The target is the protein with UniProt accession Q9YDZ1.

Target sequence: MVQGLPGEFEDYLYRVIASLYRYAERLVVVDYPSSPTRRSIDLIVSLPGSRVVLIKAIYDASLISKKEVEELSAVANSLGVSAVIIAERMGREDLLTGVVYDRYGVNMVNLETFENFVSGREEVYVTRYKDIYTVSISSEKLREKRLEKGLSLGHLAYMLKTSRKSIYEYERGVMSPSVEKAEKLVDILGEEILEPIDILTSPRKPVSKRDFDKPEEALVGEKLLELGFKVSHAKRTVVDLVAGRSGEEGVGSRIMIVVKRSREGRERMMSRIMKGVKMGSILSSSLYAVVNREEKSLIKDIDYTKTIVKDVREFINDVSRGRVEENEE

Starting binder: SPEELREAIERIYEAIRIVLEAYELEEQGRLEEAMEKYREAVRILEEVLKELEKVLPRIDSEEERKYVERVIEFLREAIELYLEFVEELEKQLGE

This is the structural model for those sequences.
């Protein structure tokens, strides 16, 4: 392994895995595609409280492109789970412990920050946007503590050497104070005004061109959309489609689908099916393989207790009647 | 143009949704109506294919050209598939 460059991808991923084993209820490694810089998801973890998190783990986050991060975000959004990037640096800058960064709309933290958060050892309060560090403040508690101290907006603004408008905007949640201003606010009003950041939020689904591969994939995706699923098409992970729908009593239905890709050989498709089964197990979802009749013979030696094989018509009939949810054991 | 490509993609989605309508009609036993819906979808896809084939030689960006080539390949495969559905229904109706 070459230290500091390509071999460091695997070394860093191993560090993240070793660390997270202590806190995760379950952990699945997603090692497809084989290139670390071309895959959108490296790990899936189940944390206490039934929180599932999709993780991209890379030492230097400047080495992942917008396309990989957008796919991570879209897949997480469609499945109704969290996504995070774990990295130690972004180009020439080291990531600071206790700070949440943004990479194309996905939260990014260093490993120590993630460990401290999931273990409950430390809360996270600081966000970096561009060149500015800001602190998360409870608008409600800021106002409460100011009023308890008998301070007007103008009086507090004078003490912070800022404008009355800035204090007003903090209290409305429109603006967050800089670290310097937040330290002064805490000195005056107490630490109770700080509001922890939940770094494990579902990301917003990015807007992107739909990529077409096969008519069968397009039909399946459009049918699932018609039925109220959020749907994402994926190119940089083991599955081709993911779909999720809010259900009664918490986590809704989840569907993951493999379709034979253009110019994909049998061996590669079978590898994706096997790895997709592992991904599905942590998401409490069976893997579906949507194939034509001729292709069924190519995959007949798989474990059908974990993989459901359908042609397009069979799949569409099953989802129209709700059978997909019944097969999720 | 970018607008022409966007409109083409929207029409492809329209055709896909019409095929889904045809599936529903077929499940209800309304086979002649289903066949007409498949034919409508094919006509839309054929029109989009012709439009994109005219545009392809004029695209300067290699990235955009490759994308349009993939869409054209998709269209050819979809038309072939949906014509197979029409042929199957013609056999059932023609007895």
């Amino acid at each position: 392994m070459v230290q500091g460059l390509p071999g460091e991808f695997e070394d860093y991923l191993y560090r993240v895995i070793a660390s997270l084993y202590r806190y995760a209820e379950r952990l699945v490694v997603v090692d497809y595609p084989s290139s670390p810089t071309r895959r959108s998801i490296d790990l899936i973890v189940s944390l206490p409280g039934s929180r599932v998190v999709l993780i991209k783990a890379i030492y230097d986050a400047s080495l992942i492109s917008k396309k990989e991060v957008e796919e991570l975000s879209a897949v997480a959004n469609s499945l109704g789970v969290s996504a995070v990037i774990i990295a130690e640096r972004m180009g020439r800058e080291d990531l600071l412990t206790g700070v949440v960064y943004d990479r194309y709309g996905v939260n990014m933290v260093n490993l120590e920050t993630f460990e401290n958060f999931v273990s409950g050892r430390e809360e996270v309060y600081v966000t970096r946007y561009k060149d500015i560090y800001t602190v998360s403040i409870s608008s409600e508690k800021l106002r409460e503590k100011r009023l308890e101290k008998g301070l007007s907006l103008g009086h507090l603004a004078y003490m912070l050497k800022t404008s009355r408008k800035s204090i007003y905007e903090y209290e409305r949640g429109v603006m967050s104070p800089s670290v310097e201003k937040a330290e002064k606010l805490v000195d005056i009003l107490g630490e109770e005004i700080l509001e922890p950041i939940d770094i494990l939020t579902s990301p917003r689904k990015p807007v992107s061109k739909r990529d077409f591969d096969k008519p069968e994939e397009a039909l399946v995706g459009e049918k699932l959309l018609e039925l109220g699923f959020k749907v994402s098409h994926a190119k940089r992970t083991v599955v081709d489609l993911v779909a999720g729908r809010s259900g009664e009593e918490g986590v809704g239905s989840r569907i993951m689908i493999v379709v034979k890709r253009s110019r994909e050989g049998r061996e590669r498709m079978m590898s994706r099916i096997m790895k997709g089964v592992k991904m599905g197990s942590i998401l409490s979802s069976s893997l579906y393989a949507v194939v034509n009749r001729e292709e069924k013979s190519l995959i007949k030696d798989i474990d059908y207790t974990k993989t459901i094989v359908k042609d397009v018509r069979e799949f569409i009939n099953d989802v129209s009647r709700g059978r997909v949810e019944e097969n999720e054991e | 143009s970018p607008e022409e490509l966007r409109e083409a993609i929207e029409r492809i989605y329209e055709a896909i949704r019409i095929v889904l309508e045809a599936y529903e009609l077929e499940e209800q036993g309304r086979l002649e109506e289903a066949m007409e819906k498949y034919r409508e979808a094919v006509r839309i896809l054929e029109e989009v294919l012709k439009e994109l084939e005219k545009v392809l030689p004029r695209i300067d960006s290699e990235e955009e050209r490759k994308y349009v080539e993939r869409v054209i390949e998709f269209l050819r495969e979809a038309i072939e598939l949906y014509l197979e559905f029409v042929e199957e229904l013609e056999k059932q109706l023609g007895e």

All structures and binding outcomes here are computational estimates, and none has been measured.

The first design changes binder Leu20 to Ile and Glu84 to Tyr, and is predicted to bind far worse than the start, which remains the baseline. Leu20, on helix 1, rests against target Leu219, Glu222 and Lys223, whereas Ile loses Leu219. Position 84, on helix 3, makes no lasting contact either way. Isoleucine branches nearer the backbone and may fit poorly here, though neither substitution is tested alone.

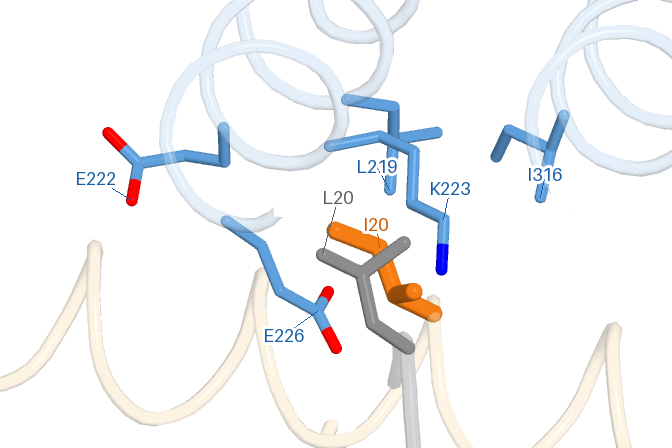
Leu20 to Ile, with the old side chain gray, the new one orange, and target residues including Leu219, Glu222 and Lys223 blue. Dashes in these pictures mark polar contacts in a single prediction; the text follows the consensus of the predictions, so the two can differ.

Changing binder Tyr23 to Trp and Tyr67 to Trp reduces predicted binding. Trp23 keeps target Arg313 and Ile316 and adds Asn317. On helix 3, Tyr67 lay against target Lys209 and hydrogen-bonded to the Arg210 backbone, but Trp67 only grazes Asp211. Either bulkier ring could be a poor fit, and both are dropped.

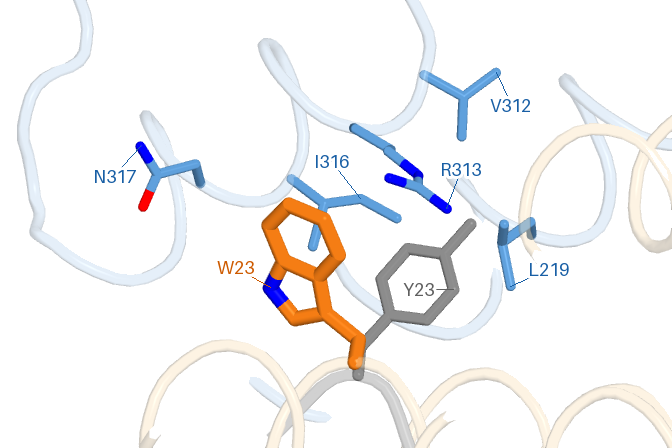
Tyr23 to Trp, beside target Arg313, Ile316 and Asn317.

With binder Glu10 to Arg and Tyr67 to Ala, predicted binding is essentially unchanged, and the baseline stays. Neither residue at position 10 engages the target, and Ala67 gives up the tyrosine's contacts. Those contacts therefore seem dispensable, although a new salt bridge from binder Glu77 to target Lys214 may compensate.

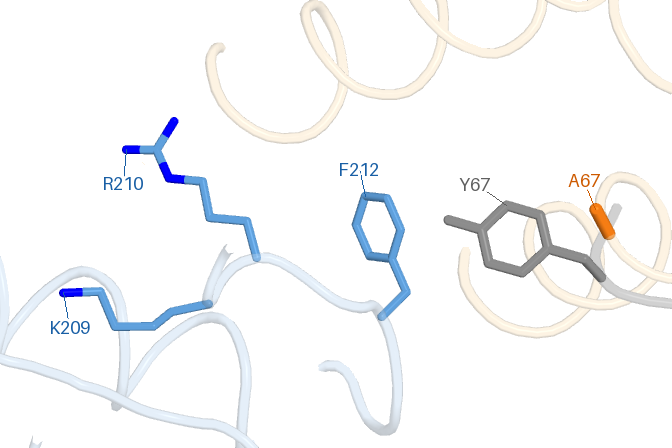
Tyr67 to Ala, with target Lys209, Arg210 and Phe212.

Binder Arg17 to Lys and Tyr82 to Leu bring a slight predicted gain and become the baseline. Lys17 preserves the positive charge and the salt bridge to target Glu222, while Leu82 loses the tyrosine's contact with target Leu219. Other packing is lost too, so the contacts do not explain the gain.

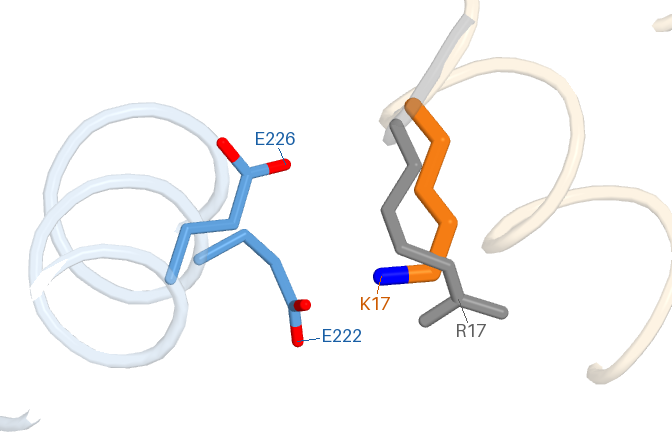
Arg17 to Lys, near target Glu222 and Glu226.

A design combining binder Ile9 to Val, Glu26 to Tyr and Glu27 to Thr is far less likely to bind, by the model, and is discarded. In the baseline, Ile9 touches target Phe212, while Glu26 and Glu27 form salt bridges with target Arg313 and Arg321, respectively. The new binder cannot be placed reliably, so its contacts are unknown. Removing acids that face arginines is a plausible cause, but the smaller Val9 may also contribute.

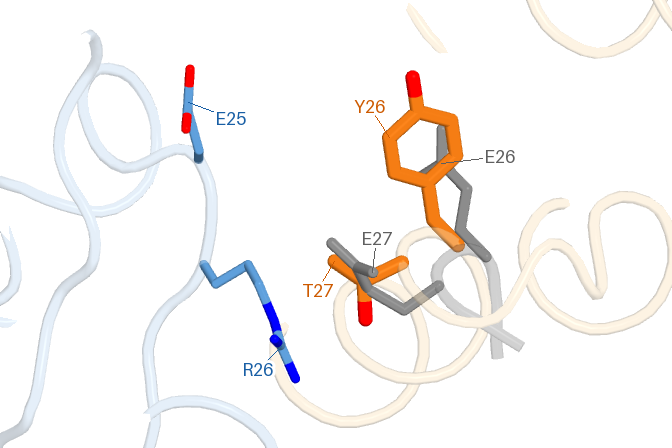
Glu26 to Tyr and Glu27 to Thr, with the old binder overlaid on the new pose near target Glu25 and Arg26.

Next come binder Ile9 to Met and Glu77 to Gln, which rank worse and are not kept. Met9 still meets target Phe212, and Gln77 still meets target Pro215. Elsewhere, binder Ile12 loses Phe212 and binder Glu27 loses its bridge to target Arg321. The flexible methionine or the missing charge may alter how the helices sit.

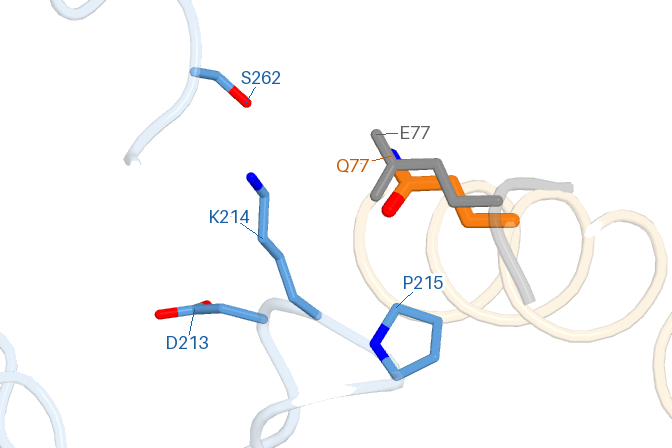
Glu77 to Gln, among target Asp213, Lys214, Pro215 and Ser262.

Binder Lys17 to Gln, Tyr23 to Phe and Leu82 back to Tyr together improve predicted binding, making a new baseline. Gln17 gives up the salt bridge and only brushes target Glu222 and Glu226, while Tyr82 just reaches target Leu219. Phe23 keeps target Arg313 and Ile316 and adds Leu219, which binder Leu20 also regains. Without its hydroxyl, the ring may suit this hydrophobic patch better, though its effect is not isolated.

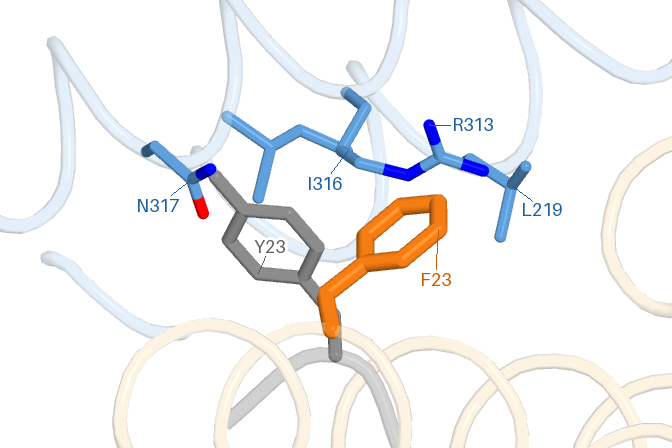
Tyr23 to Phe, with target Leu219, Arg313, Ile316 and Asn317.

Changing binder Arg6 to Glu, Gln17 to Arg and Lys66 to Glu leaves the ranking about level, so the baseline holds. Positions 6 and 66 stay out of contact. Arg17 restores the salt bridge to target Glu222, but binder Phe23 loses target Leu219 and binder Phe74 loses target Phe212. Lost packing may offset the added charge pairing.

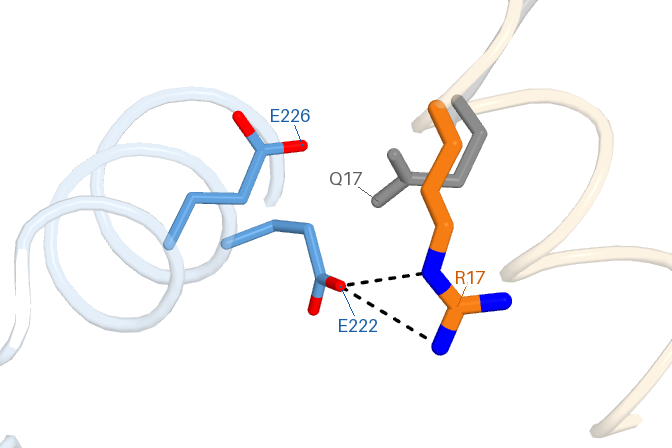
Gln17 to Arg, beside target Glu222 and Glu226.

The design with binder Arg6 to Glu, Tyr13 to Trp and Val68 to Ile is predicted to bind about as well as the baseline, and is set aside. Of these positions, only 13 contacts the target. Tyr13 covers target Arg210, Phe212 and Glu222, and the larger Trp adds Asp211 and Ala218. Binder Glu77 meanwhile loses a bridge to target Lys214, so wider coverage at one site need not help overall.

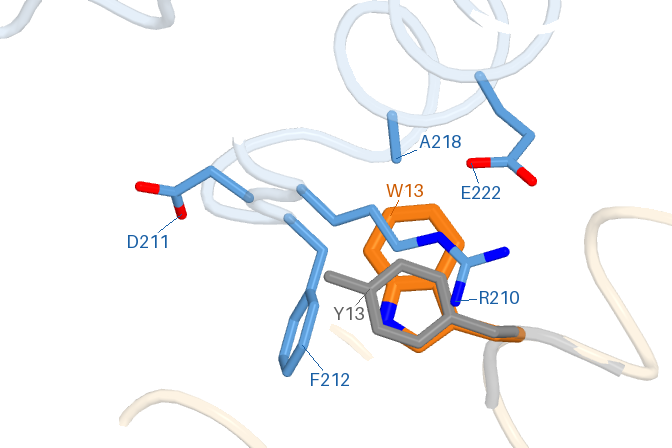
Tyr13 to Trp, with target Arg210, Asp211, Phe212, Ala218 and Glu222.

Binder Glu21 to Arg, Tyr67 to Glu and Arg70 to Glu yield no clear predicted change and are not adopted. Position 21 has no stable contact before or after. Tyr67 only skims target Phe212 in this baseline, whereas Glu67 pairs with target Lys209. Glu70 removes a positive charge near target Lys235 but makes only faint contact. The charges look better matched, yet binder Tyr13, Phe23 and Phe74 lose some of their earlier packing, perhaps cancelling the benefit.

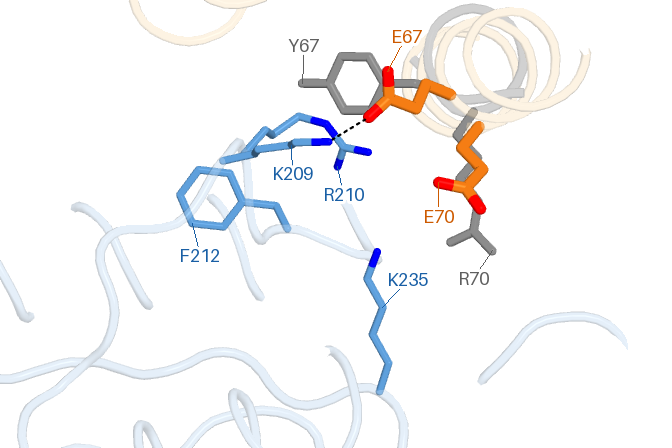
Tyr67 to Glu and Arg70 to Glu, near target Lys209, Arg210, Phe212 and Lys235.

When binder Gln17 to Arg and Lys66 to Glu return without the substitution at position 6, predicted binding is again about unchanged, and the baseline stands. Glu66 stays off the target. Arg17 once more bridges to target Glu222 while binder Phe23 loses target Leu219, suggesting that this bridge offers little net advantage.

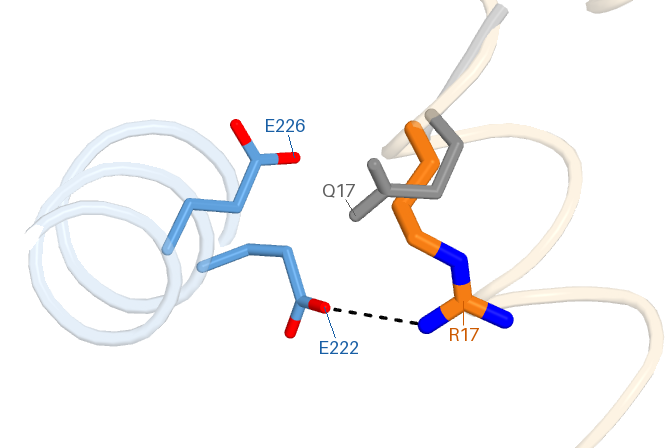
Gln17 to Arg, shown with target Glu222 and Glu226.

Binder Leu25 to Arg and Leu93 to Arg rank about the same as the baseline and are left behind. Neither position holds a target contact as leucine or arginine, which probably explains why the added charge matters so little.

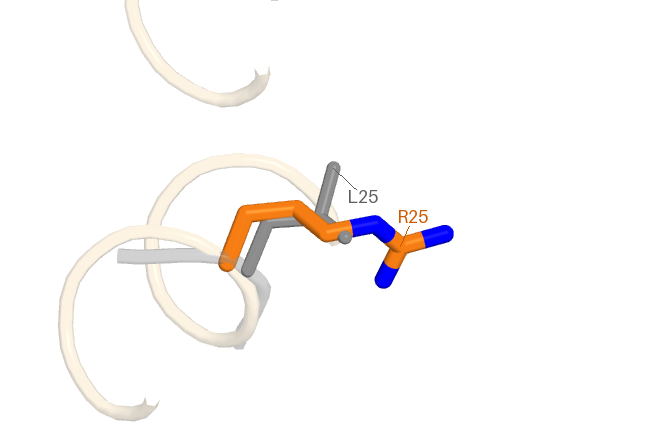
Leu25 to Arg, with no target residue near enough to show.

Combining binder Arg6 to Glu, Glu21 to Arg and Leu25 to Arg gives a slight predicted gain, and this design becomes the baseline. Glu6 and Arg25 remain out of contact. Unlike the glutamate it replaces, Arg21 forms a salt bridge with target Glu226, although it also approaches the positive Lys223. Binder Tyr67 recovers target Lys209 and the Arg210 backbone. The bridge may help, but each substitution appeared earlier in a design with no gain, so none earns sole credit.

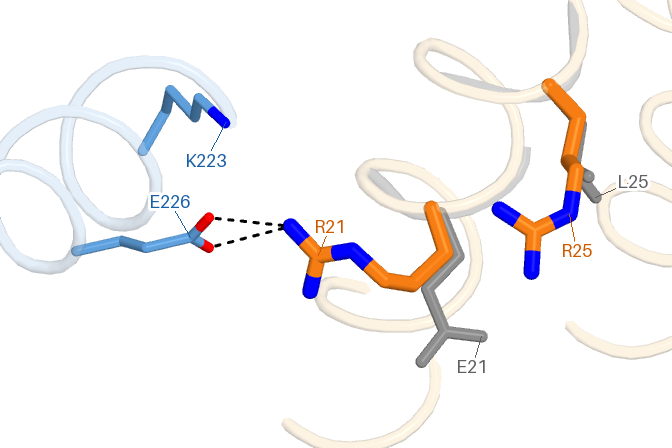
Glu21 to Arg and Leu25 to Arg, with target Lys223 and Glu226.

With binder Arg21 to Ser and Glu88 to Trp, the design is about as likely to bind, by the model, and the baseline is retained. Ser21 loses the bridge to target Glu226 but also the nearby like charge of Lys223. Trp88 trades a bridge to target Arg313 for packing against Arg293. Binder Glu26 and Glu27 form new bridges to these arginines, which may make up the difference.

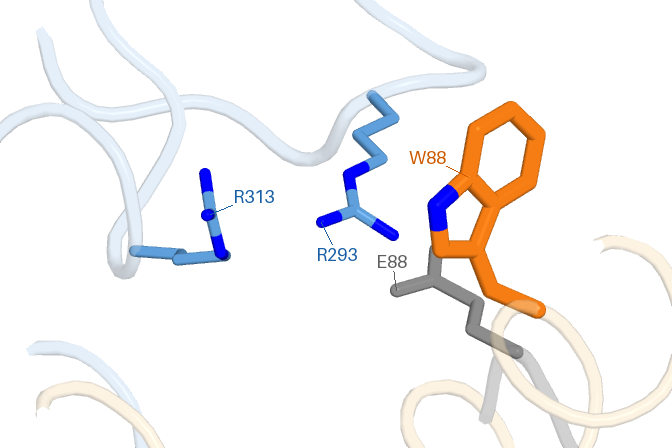
Glu88 to Trp, near target Arg293 and Arg313.

The best design overall carries Arg6 to Glu, Arg17 to Gln, Glu21 to Arg, Tyr23 to Phe and Leu25 to Arg, and is predicted to bind far better than the start.

Final binder: SPEELEEAIERIYEAIQIVLRAFEREEQGRLEEAMEKYREAVRILEEVLKELEKVLPRIDSEEERKYVERVIEFLREAIELYLEFVEELEKQLGE

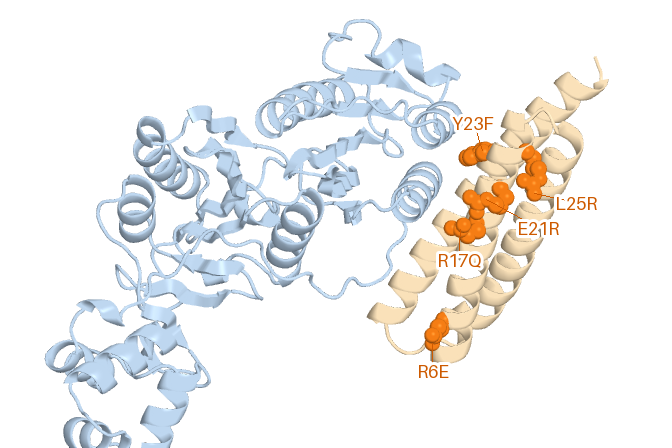
The final complex, with the target pale blue, the binder pale orange and side chains that differ from the start as orange spheres.

For this target, the predictions favor a hydrophobic face spanning binder helices 1 and 3. Binder Ile9, Ile12, Tyr13 and Phe74 gather around target Phe212, binder Ala78 and Leu81 cover target Pro215, and binder Ile16, Val19, Leu20 and Phe23 surround target Leu219. Since substitutions always came in groups, individual preferences are inferences. On the binder they point to Ile at 9, an aromatic ring at 13, Leu at 20 and Phe at 23, with acids at 26 and 27 facing target Arg313 and Arg321, and Glu retained at 77.

Binder positions 17, 21 and 67 tolerate varied side chains, and extra salt bridges there bring little predicted benefit when aromatic packing is lost. The predictions argue against the combinations that put Ile at 20, Trp at both 23 and 67, or Met at 9 with Gln at 77, and against removing the acids at 26 and 27 while shortening Ile9.